The target was a short-chain dehydrogenase from Bacillota.

Target sequence: MPVHEFGIIDDFNIRKDYGYYAPKEYKCISVDDDLIQNLSESLKIMKSYFHSYDRSEFGLTYWGVTIIPPESLSLFYDVVVSSPHFKKSDELTDLAAKITQAKEEKKYMIHFGI

Starting minibinder sequence: MSKKLTKEERIARSRRVKALGAKVYTKYGEEGENFLNGLVEIYMSLSKEDKEAFEEEMIKLLEEALAQ

Modelled complex:
């Protein structure tokens, strides 16, 4: 099963193309695709960007990179913790913790799709 | 026949797919994006079991695209 990877961008650069694969730069955690697919409908209203900041979108891309701005993190958190799988999933618990960290630090998150 | 993989092996295979996909994105621009969109459309249409098998096929297709 493929995994999605989620990390935090410490020094967000509005002009950078983030569309190359570098999960170690952002200390990513992994979440199985099944768990993310269960969230996808709820995430369709979450403002994001695909691959670079100039590509405004909603939700998570299935390939490449999603950039998640700080203003979207409250909704992202709520969707993750509202999952029926949340209490039984270490991966979703770790994701919620990562979102909380990014929200408190007022940072962008990065997502690598399948 | 698909091999049974450990969790670590499944994650490593998934990361290989992502790395190859990013290279296709970088090398081919819009044509690369169209190719990747097509692979994902096939992936999303498959059953859970067929999605697992298709991950190996994606690696082969991506490697072929990069070898050209």
């Amino acid at each position: 099963m493929p995994v999605h990877e989620f990390g935090i961008i410490d020094d967000f650069n509005i002009r950078k193309d983030y569309g190359y694969y570098a999960p170690k730069e952002y200390k990513c955690i992994s979440v199985d695709d099944d768990l993310i697919q269960n969230l996808s409908e709820s995430l369709k209203i979450m403002k994001s960007y695909f691959h670079s900041y100039d590509r405004s979108e909603f939700g998570l891309t299935y390939w490449g990179v999603t950039i998640i701005p700080p203003e979207s993190l409250s909704l992202f958190y709520d969707v993750v913790v509202s999952s029926p799988h949340f209490k039984k999933s270490d991966e979703l618990t770790d994701l919620a913790a990562k979102i909380t960290q990014a929200k408190e630090e007022k940072k962008y998150m990065i997502h690598f799709g399948i | 026949m698909s091999k049974k993989l450990t969790k670590e092996e499944r994650i490593a295979r998934s990361r290989r797919v992502k790395a190859l996909g990013a290279k296709v994105y970088t090398k081919y621009g819009e044509e690369g994006e169209n190719f990747l969109n097509g692979l994902v459309e096939i992936y999303m249409s498959l059953s859970k079991e067929d999605k697992e098998a298709f991950e190996e096929e994606m690696i082969k297709l991506l490697e072929e695209a990069l070898a050209q």

All structures and binding effects described here were computed, not measured.

## Trial 1: Positions 10, 25, 36 and 43

The first trial combined R10->S, Y25->N, L36->G and Y43->W. In the starting binder, R10 grazed target M1 and D32, while Y25 hydrogen-bonded to target D17 and lay against G19, H51 and W63. L36 also touched target W63, and Y43 rested on target P2 and I114 while hydrogen-bonding to D33.

The variant came out ahead in the prediction and became the incumbent. S10 hydrogen-bonded to the backbone of target M1, N25 bonded to target W63, and G36 only brushed that ring. W43 spread across target P2, D33 and I114. Its broader surface may have helped, though no single mutation could be credited.

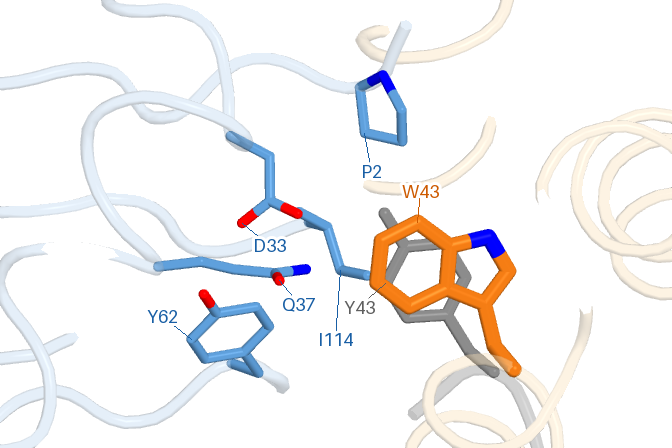
Binder Y43->W beside target P2, D33 and I114, with the old side chain in gray, the new one in orange and target residues in blue. These views use one predicted model apiece and draw its polar contacts as dashes; the text follows the consensus of the predictions, so the two can differ.

## Trial 2: Positions 10, 19 and 55

Next came S10->F, A19->W and E55->L. S10 had bonded to the target's M1 backbone, A19 had touched target Y21, and E55 had leaned on target P2.

Predicted affinity was far lower, so the incumbent stayed. F10 and W19 touched the same partners, but L55 had no steady contact. Phenylalanine cannot make serine's side-chain hydrogen bond, and binder S14 also lost its bond to target V3, suggesting that added bulk loosened the hold on the target's N-terminus.

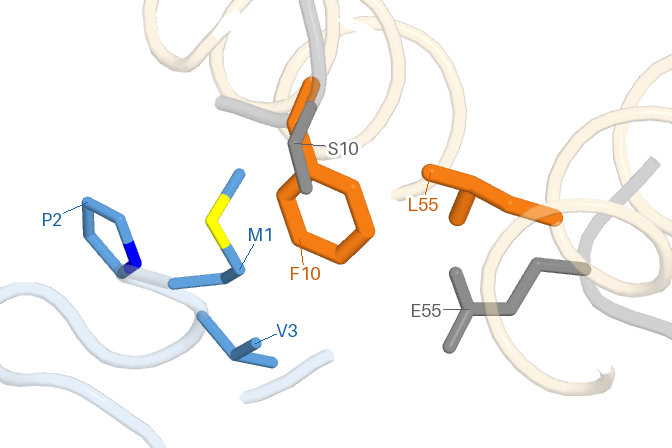
Binder S10->F and E55->L near target M1, P2 and V3.

## Trial 3: Positions 25, 40, 51 and 55

This trial introduced N25->S, V40->L, K51->M and E55->D. N25 had bonded to target W63, V40 had nestled against target Y62 and W63, K51 had grazed target Q37, and E55 had touched target P2.

The variant fell far behind in the prediction and was dropped. It had no reliable modelled placement, so contacts could not explain why such modest substitutions cost so much.

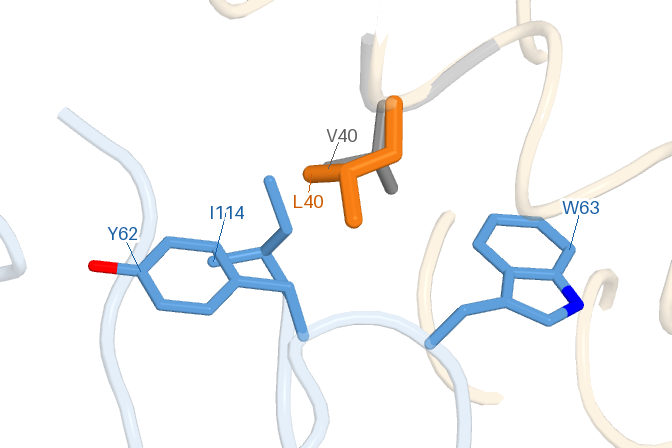
Binder V40->L, overlaid on the incumbent's pose, with target Y62, W63 and I114.

## Trial 4: Positions 22, 51 and 62

The mutations were A22->S, K51->R and L62->Y. A22 had sat against target Y20 and Y21, K51 had brushed target Q37, and L62 had rested on target W63.

Together they were predicted to stabilize the complex, and all three were kept. S22 hydrogen-bonded to the backbone of target Y21, binder Y62 bonded to target W63, and R51 remained peripheral. Both new hydroxyls found partners, a plausible source of the gain. Binder N25 now lay against target W63 instead of bonding to it.

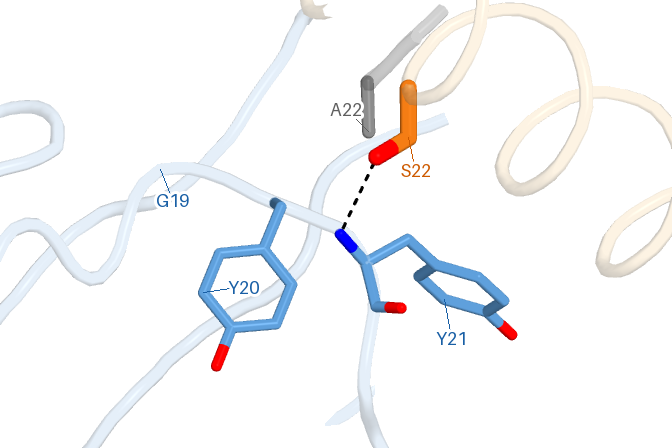
Binder A22->S beside target G19, Y20 and Y21.

## Trial 5: Positions 36, 43 and 62

Here G36->A accompanied two reversions, W43->Y and Y62->L. Binder G36 had skimmed target W63, binder Y62 had bonded to it, and W43 had covered target P2, D33 and I114.

The incumbent held, as predicted affinity dropped sharply. A36 and L62 both contacted target W63, while binder N25 and E33 lost touch with it. Y43 regained its bond to target D33. That bond apparently could not offset the smaller ring and the rearrangement around target W63.

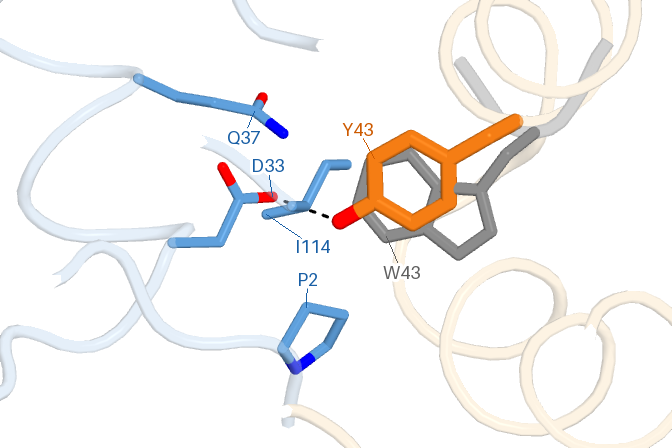
Binder W43->Y with target P2, D33, Q37 and I114.

## Trial 6: Positions 11, 37 and 44

I11->K, N37->Q and M44->L changed binder residues that had rested against target V3, W63 and Y62, respectively.

Predicted affinity was higher, making this the new incumbent. Each replacement kept its predecessor's partner. Elsewhere, binder E33 gained contact with target F50, and binder K7 lost a salt bridge to target D32. Lysine at position 11 might suit the target's nearby acidic residues, but the contacts offered no clear explanation.

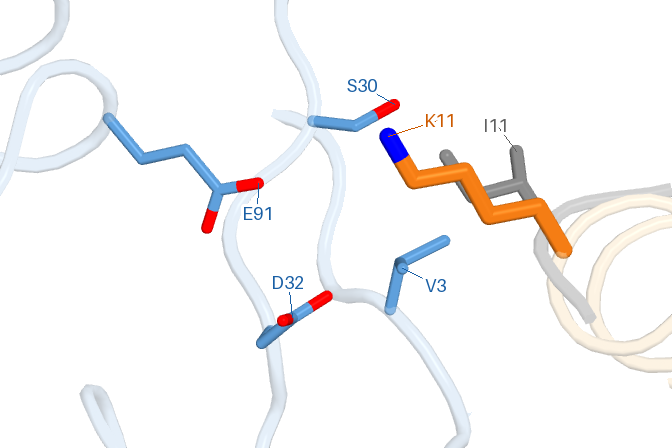
Binder I11->K near target V3, S30, D32 and E91.

## Trial 7: Positions 14, 33 and 44

Three phenylalanines went in: S14->F, E33->F and L44->F. S14 had touched target P2 and bonded to the V3 backbone. E33 had formed a salt bridge with target R55 while lying against F50 and W63, and L44 had contacted target Y62.

The set was predicted to destabilize the complex severely and was discarded. No dependable binding geometry emerged. Replacing the polar groups at positions 14 and 33 with bulky rings was a likely cause.

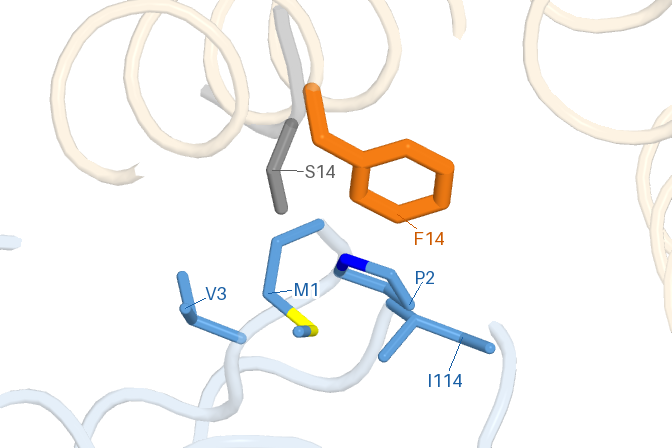
Binder S14->F beside target M1, P2, V3 and I114.

## Trial 8: Positions 22, 33, 51 and 62

This variant carried S22->D, E33->N, R51->M and Y62->W. S22 had bonded to the target's Y21 backbone, E33 had paired with target R55, R51 had grazed target Q37, and binder Y62 had bonded to target W63.

It came out far behind the incumbent in the prediction, with its position on the target uncertain. Aspartate normally cannot donate a hydrogen bond as serine can, and asparagine lacks the charge for a salt bridge, so either loss may have mattered.

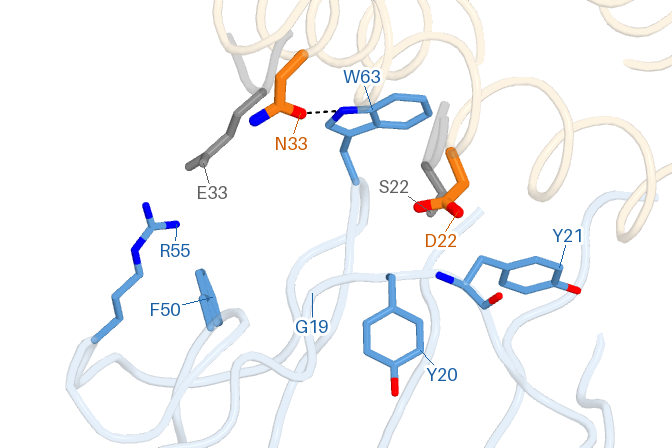
Binder S22->D and E33->N with target Y20, Y21, F50, R55 and W63.

## Trial 9: Positions 7, 14 and 51

K7->D and R51->G were tried with S14->Q. K7 had lightly contacted target D32 and E91, and R51 had brushed target Q37, whereas S14 had bonded directly to the target's V3 backbone.

Modelled affinity was much lower, and nothing was kept. The binder shifted, leaving D7 and G51 without steady partners and Q14 only skimming the target's first residues. The S10 bond to target M1 and the R15 salt bridge to target E5 disappeared. Glutamine was perhaps too long for serine's niche, and D7 may have been repelled by the target's acids.

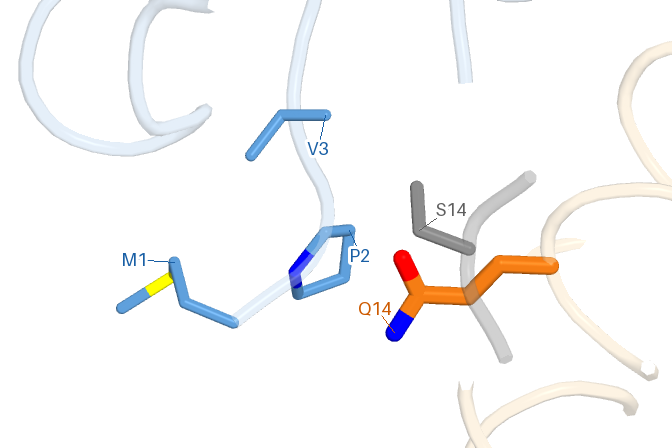
Binder S14->Q next to target M1, P2 and V3.

## Trial 10: Positions 15, 43 and 63

The next set was R15->H, W43->R and E63->Q. R15 had made a salt bridge to target E5 and a hydrogen bond to S30. W43 had covered target P2, D33 and I114, while binder E63 had no regular partner.

The prediction put this variant far behind, leaving the incumbent in place. Its contacts could not be trusted, but histidine, shorter and mostly neutral, seemed unlikely to replace arginine opposite target E5.

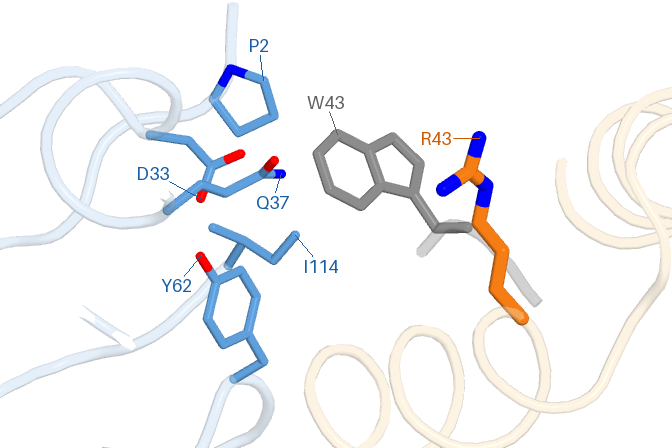
Binder W43->R, overlaid on the incumbent's pose, with target P2, D33 and I114.

## Trial 11: Positions 10, 26, 34 and 43

W43->R appeared with S10->R, T26->R and N34->D. W43 had lain across target P2, D33 and I114, and S10 had bonded to target M1. Neither T26 nor N34 had consistently reached the target.

These mutations were predicted to destabilize the complex greatly and were set aside. R43 still touched target P2 and I114, even bonding to the latter's backbone, but R10 only grazed target M1, and binder Y62 lost its bond to target W63. R26 brushed target Y20, and D34 stayed unengaged. The lost bonds and aromatic surface probably outweighed the additions.

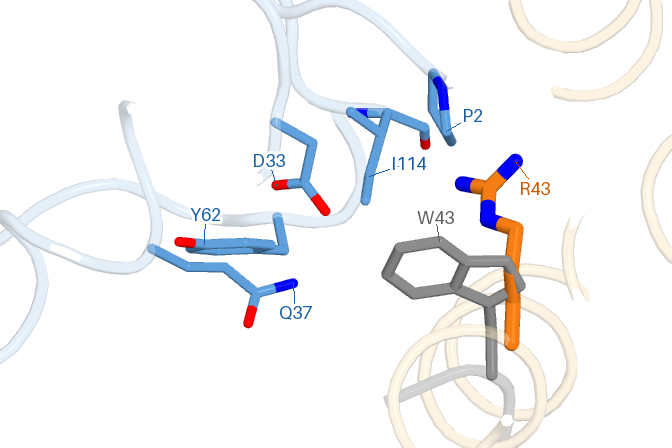
Binder W43->R among target P2, D33, Q37, Y62 and I114.

## Trial 12: Positions 7, 14 and 33

This trial combined K7->D, S14->D and E33->N. K7 had skirted target D32 and E91, S14 had bonded to the target's V3 backbone, and E33 had paired with target R55.

With far lower predicted affinity and no credible placement, the variant was rejected. Both anchoring interactions were at risk, and extra negative charge on the binder's first helix may have suited the acidic surface opposite poorly.

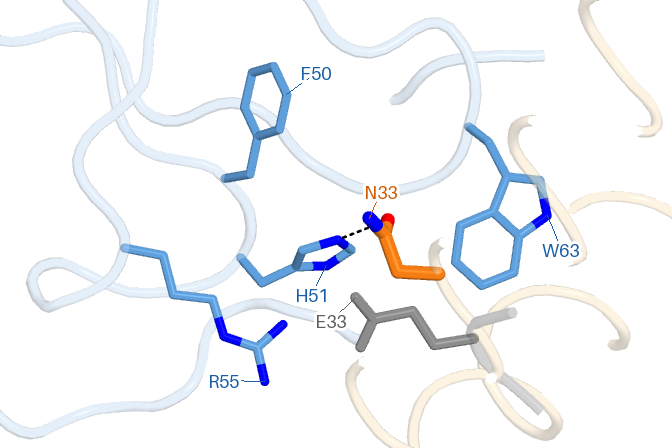
Binder E33->N near target F50, H51, R55 and W63.

## Trial 13: Positions 10, 33 and 62

S10->Q, E33->N and Y62->Q placed amides at three binder positions. The old side chains had supplied a hydrogen bond to target M1, a salt bridge to target R55 and a hydrogen bond to target W63, respectively.

The incumbent remained far ahead in the prediction. The variant could not be placed with confidence, which hinted that polarity alone was no substitute for the original reach, shape and charge.

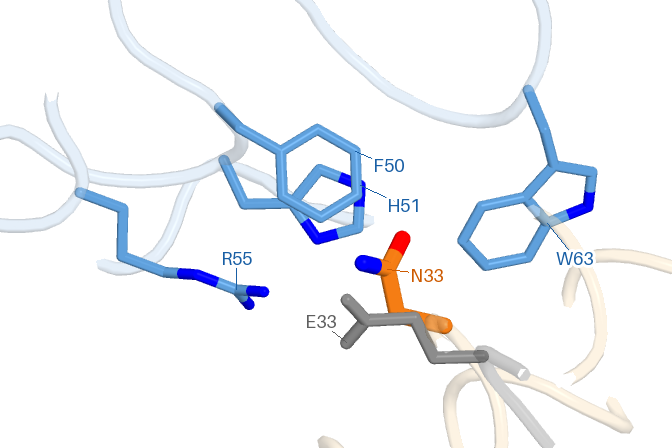
Binder E33->N, overlaid on the incumbent's pose, with target F50, H51, R55 and W63.

## Trial 14: Positions 10, 18 and 33

The mutations were S10->F, K18->Y and E33->F. S10 had bonded to target M1, and E33 had paired with target R55. K18 had formed a salt bridge with target E5, bonded to the backbones of target V3 and G113, and lain against target Y21 and I114.

Computed affinity fell steeply, and the incumbent stood. No trustworthy arrangement emerged. Tyrosine probably could not reproduce the network around lysine's flexible chain and charged tip, although the other mutations may also have contributed.

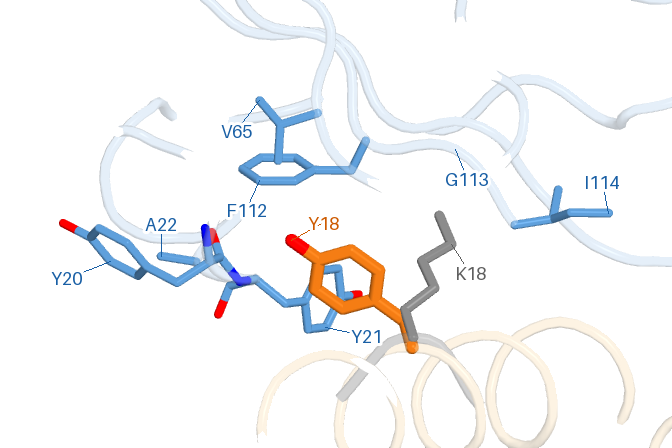
Binder K18->Y, overlaid on the incumbent's pose, with target Y21, F112, G113 and I114.

## Trial 15: Positions 11, 19, 33 and 40

This variant brought together K11->R, A19->R, E33->D and V40->Y. K11 had touched target V3, A19 had met target Y21, E33 had paired with target R55, and V40 had fitted against target Y62, W63 and I114.

It finished far behind in the prediction and was not adopted. R11 gained salt bridges to target D32 and E91, while R19 and Y40 kept the old partners. However, the shorter binder D33 lost the bridge to target R55, and binder N25, W43 and L44 each lost contact with a partner. Reduced reach at position 33 and crowding at 40 may have overwhelmed the new charge pairs.

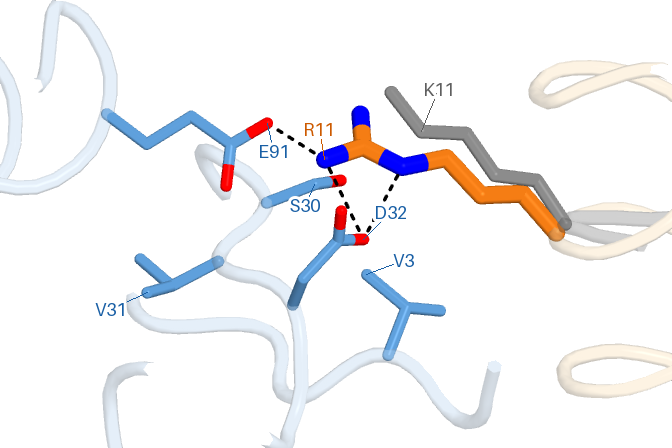
Binder K11->R with target V3, D32 and E91.

## Trial 16: Positions 14, 33, 37 and 51

S14->W, E33->I, Q37->V and R51->L swapped polar residues for hydrophobic ones. S14 had bonded to target V3, and E33 had paired with target R55. Binder Q37 had rested on target W63, and R51 had grazed the target's own Q37.

A large destabilization was predicted, so the incumbent was retained. W14 contacted target M1, P2 and I114 but lacked the backbone bond. I33 and L51 had no steady partners, and V37 only skimmed target W63. The added hydrophobic surface apparently could not repay the lost polar interactions.

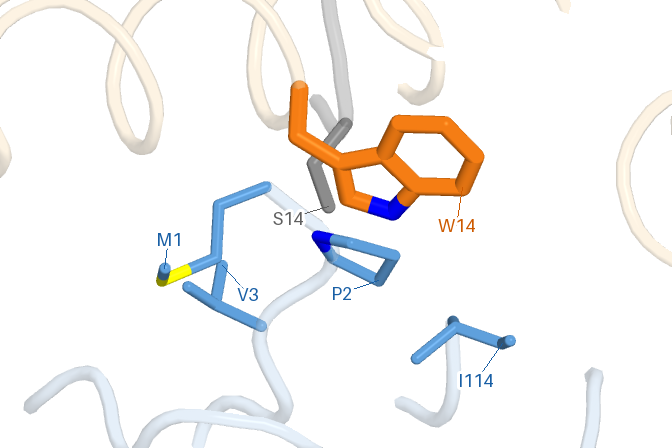
Binder S14->W beside target M1, P2, V3 and I114.

## The overall design and its lessons

The best design was the incumbent from trial 6, which came out far ahead of the start in the prediction, with a confidently modelled interface. It carried R10->S, I11->K, A22->S, Y25->N, L36->G, N37->Q, Y43->W, M44->L, K51->R and L62->Y.

Final sequence: MSKKLTKEESKARSRRVKALGSKVNTKYGEEGENFGQGLVEIWLSLSKEDREAFEEEMIKLYEEALAQ

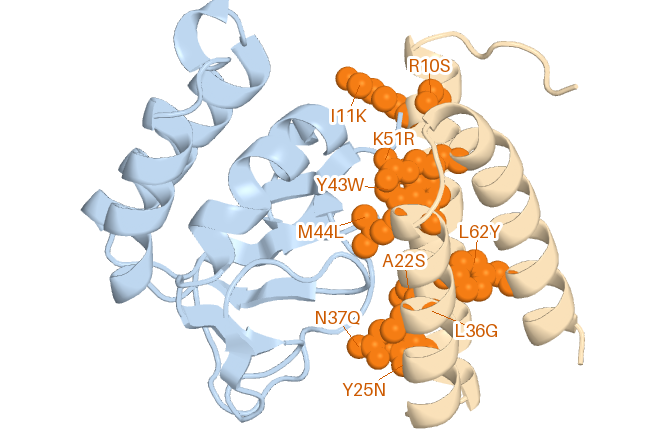
The final complex, with the target in pale blue, the binder in pale orange and side chains that differ from the start as orange spheres.

Because mutations always came in groups, the preferences at each position are inferences. On the binder's first helix, the predictions favored small serines at 10, 14 and 22, bonding to the target backbone at M1, V3 and Y21. They also favored long, positive R15 and K18 opposite target E5, with K18 linking the two ends of the target chain.

On the other helices, they favored tryptophan at 43 over target P2 and I114, compact valine at 40 and leucine at 44 against target Y62, and glutamate at 33 to reach target R55. Target W63 was best accommodated by binder N25 and Q37, a minimal G36, and a hydrogen bond from binder Y62.

The predictions argued against enlarging the serines or V40, shortening or neutralizing E33, and replacing R15, K18, W43 or the binder's Y62. Extra bulk or new salt bridges did not rescue variants that gave up these closely fitted interactions.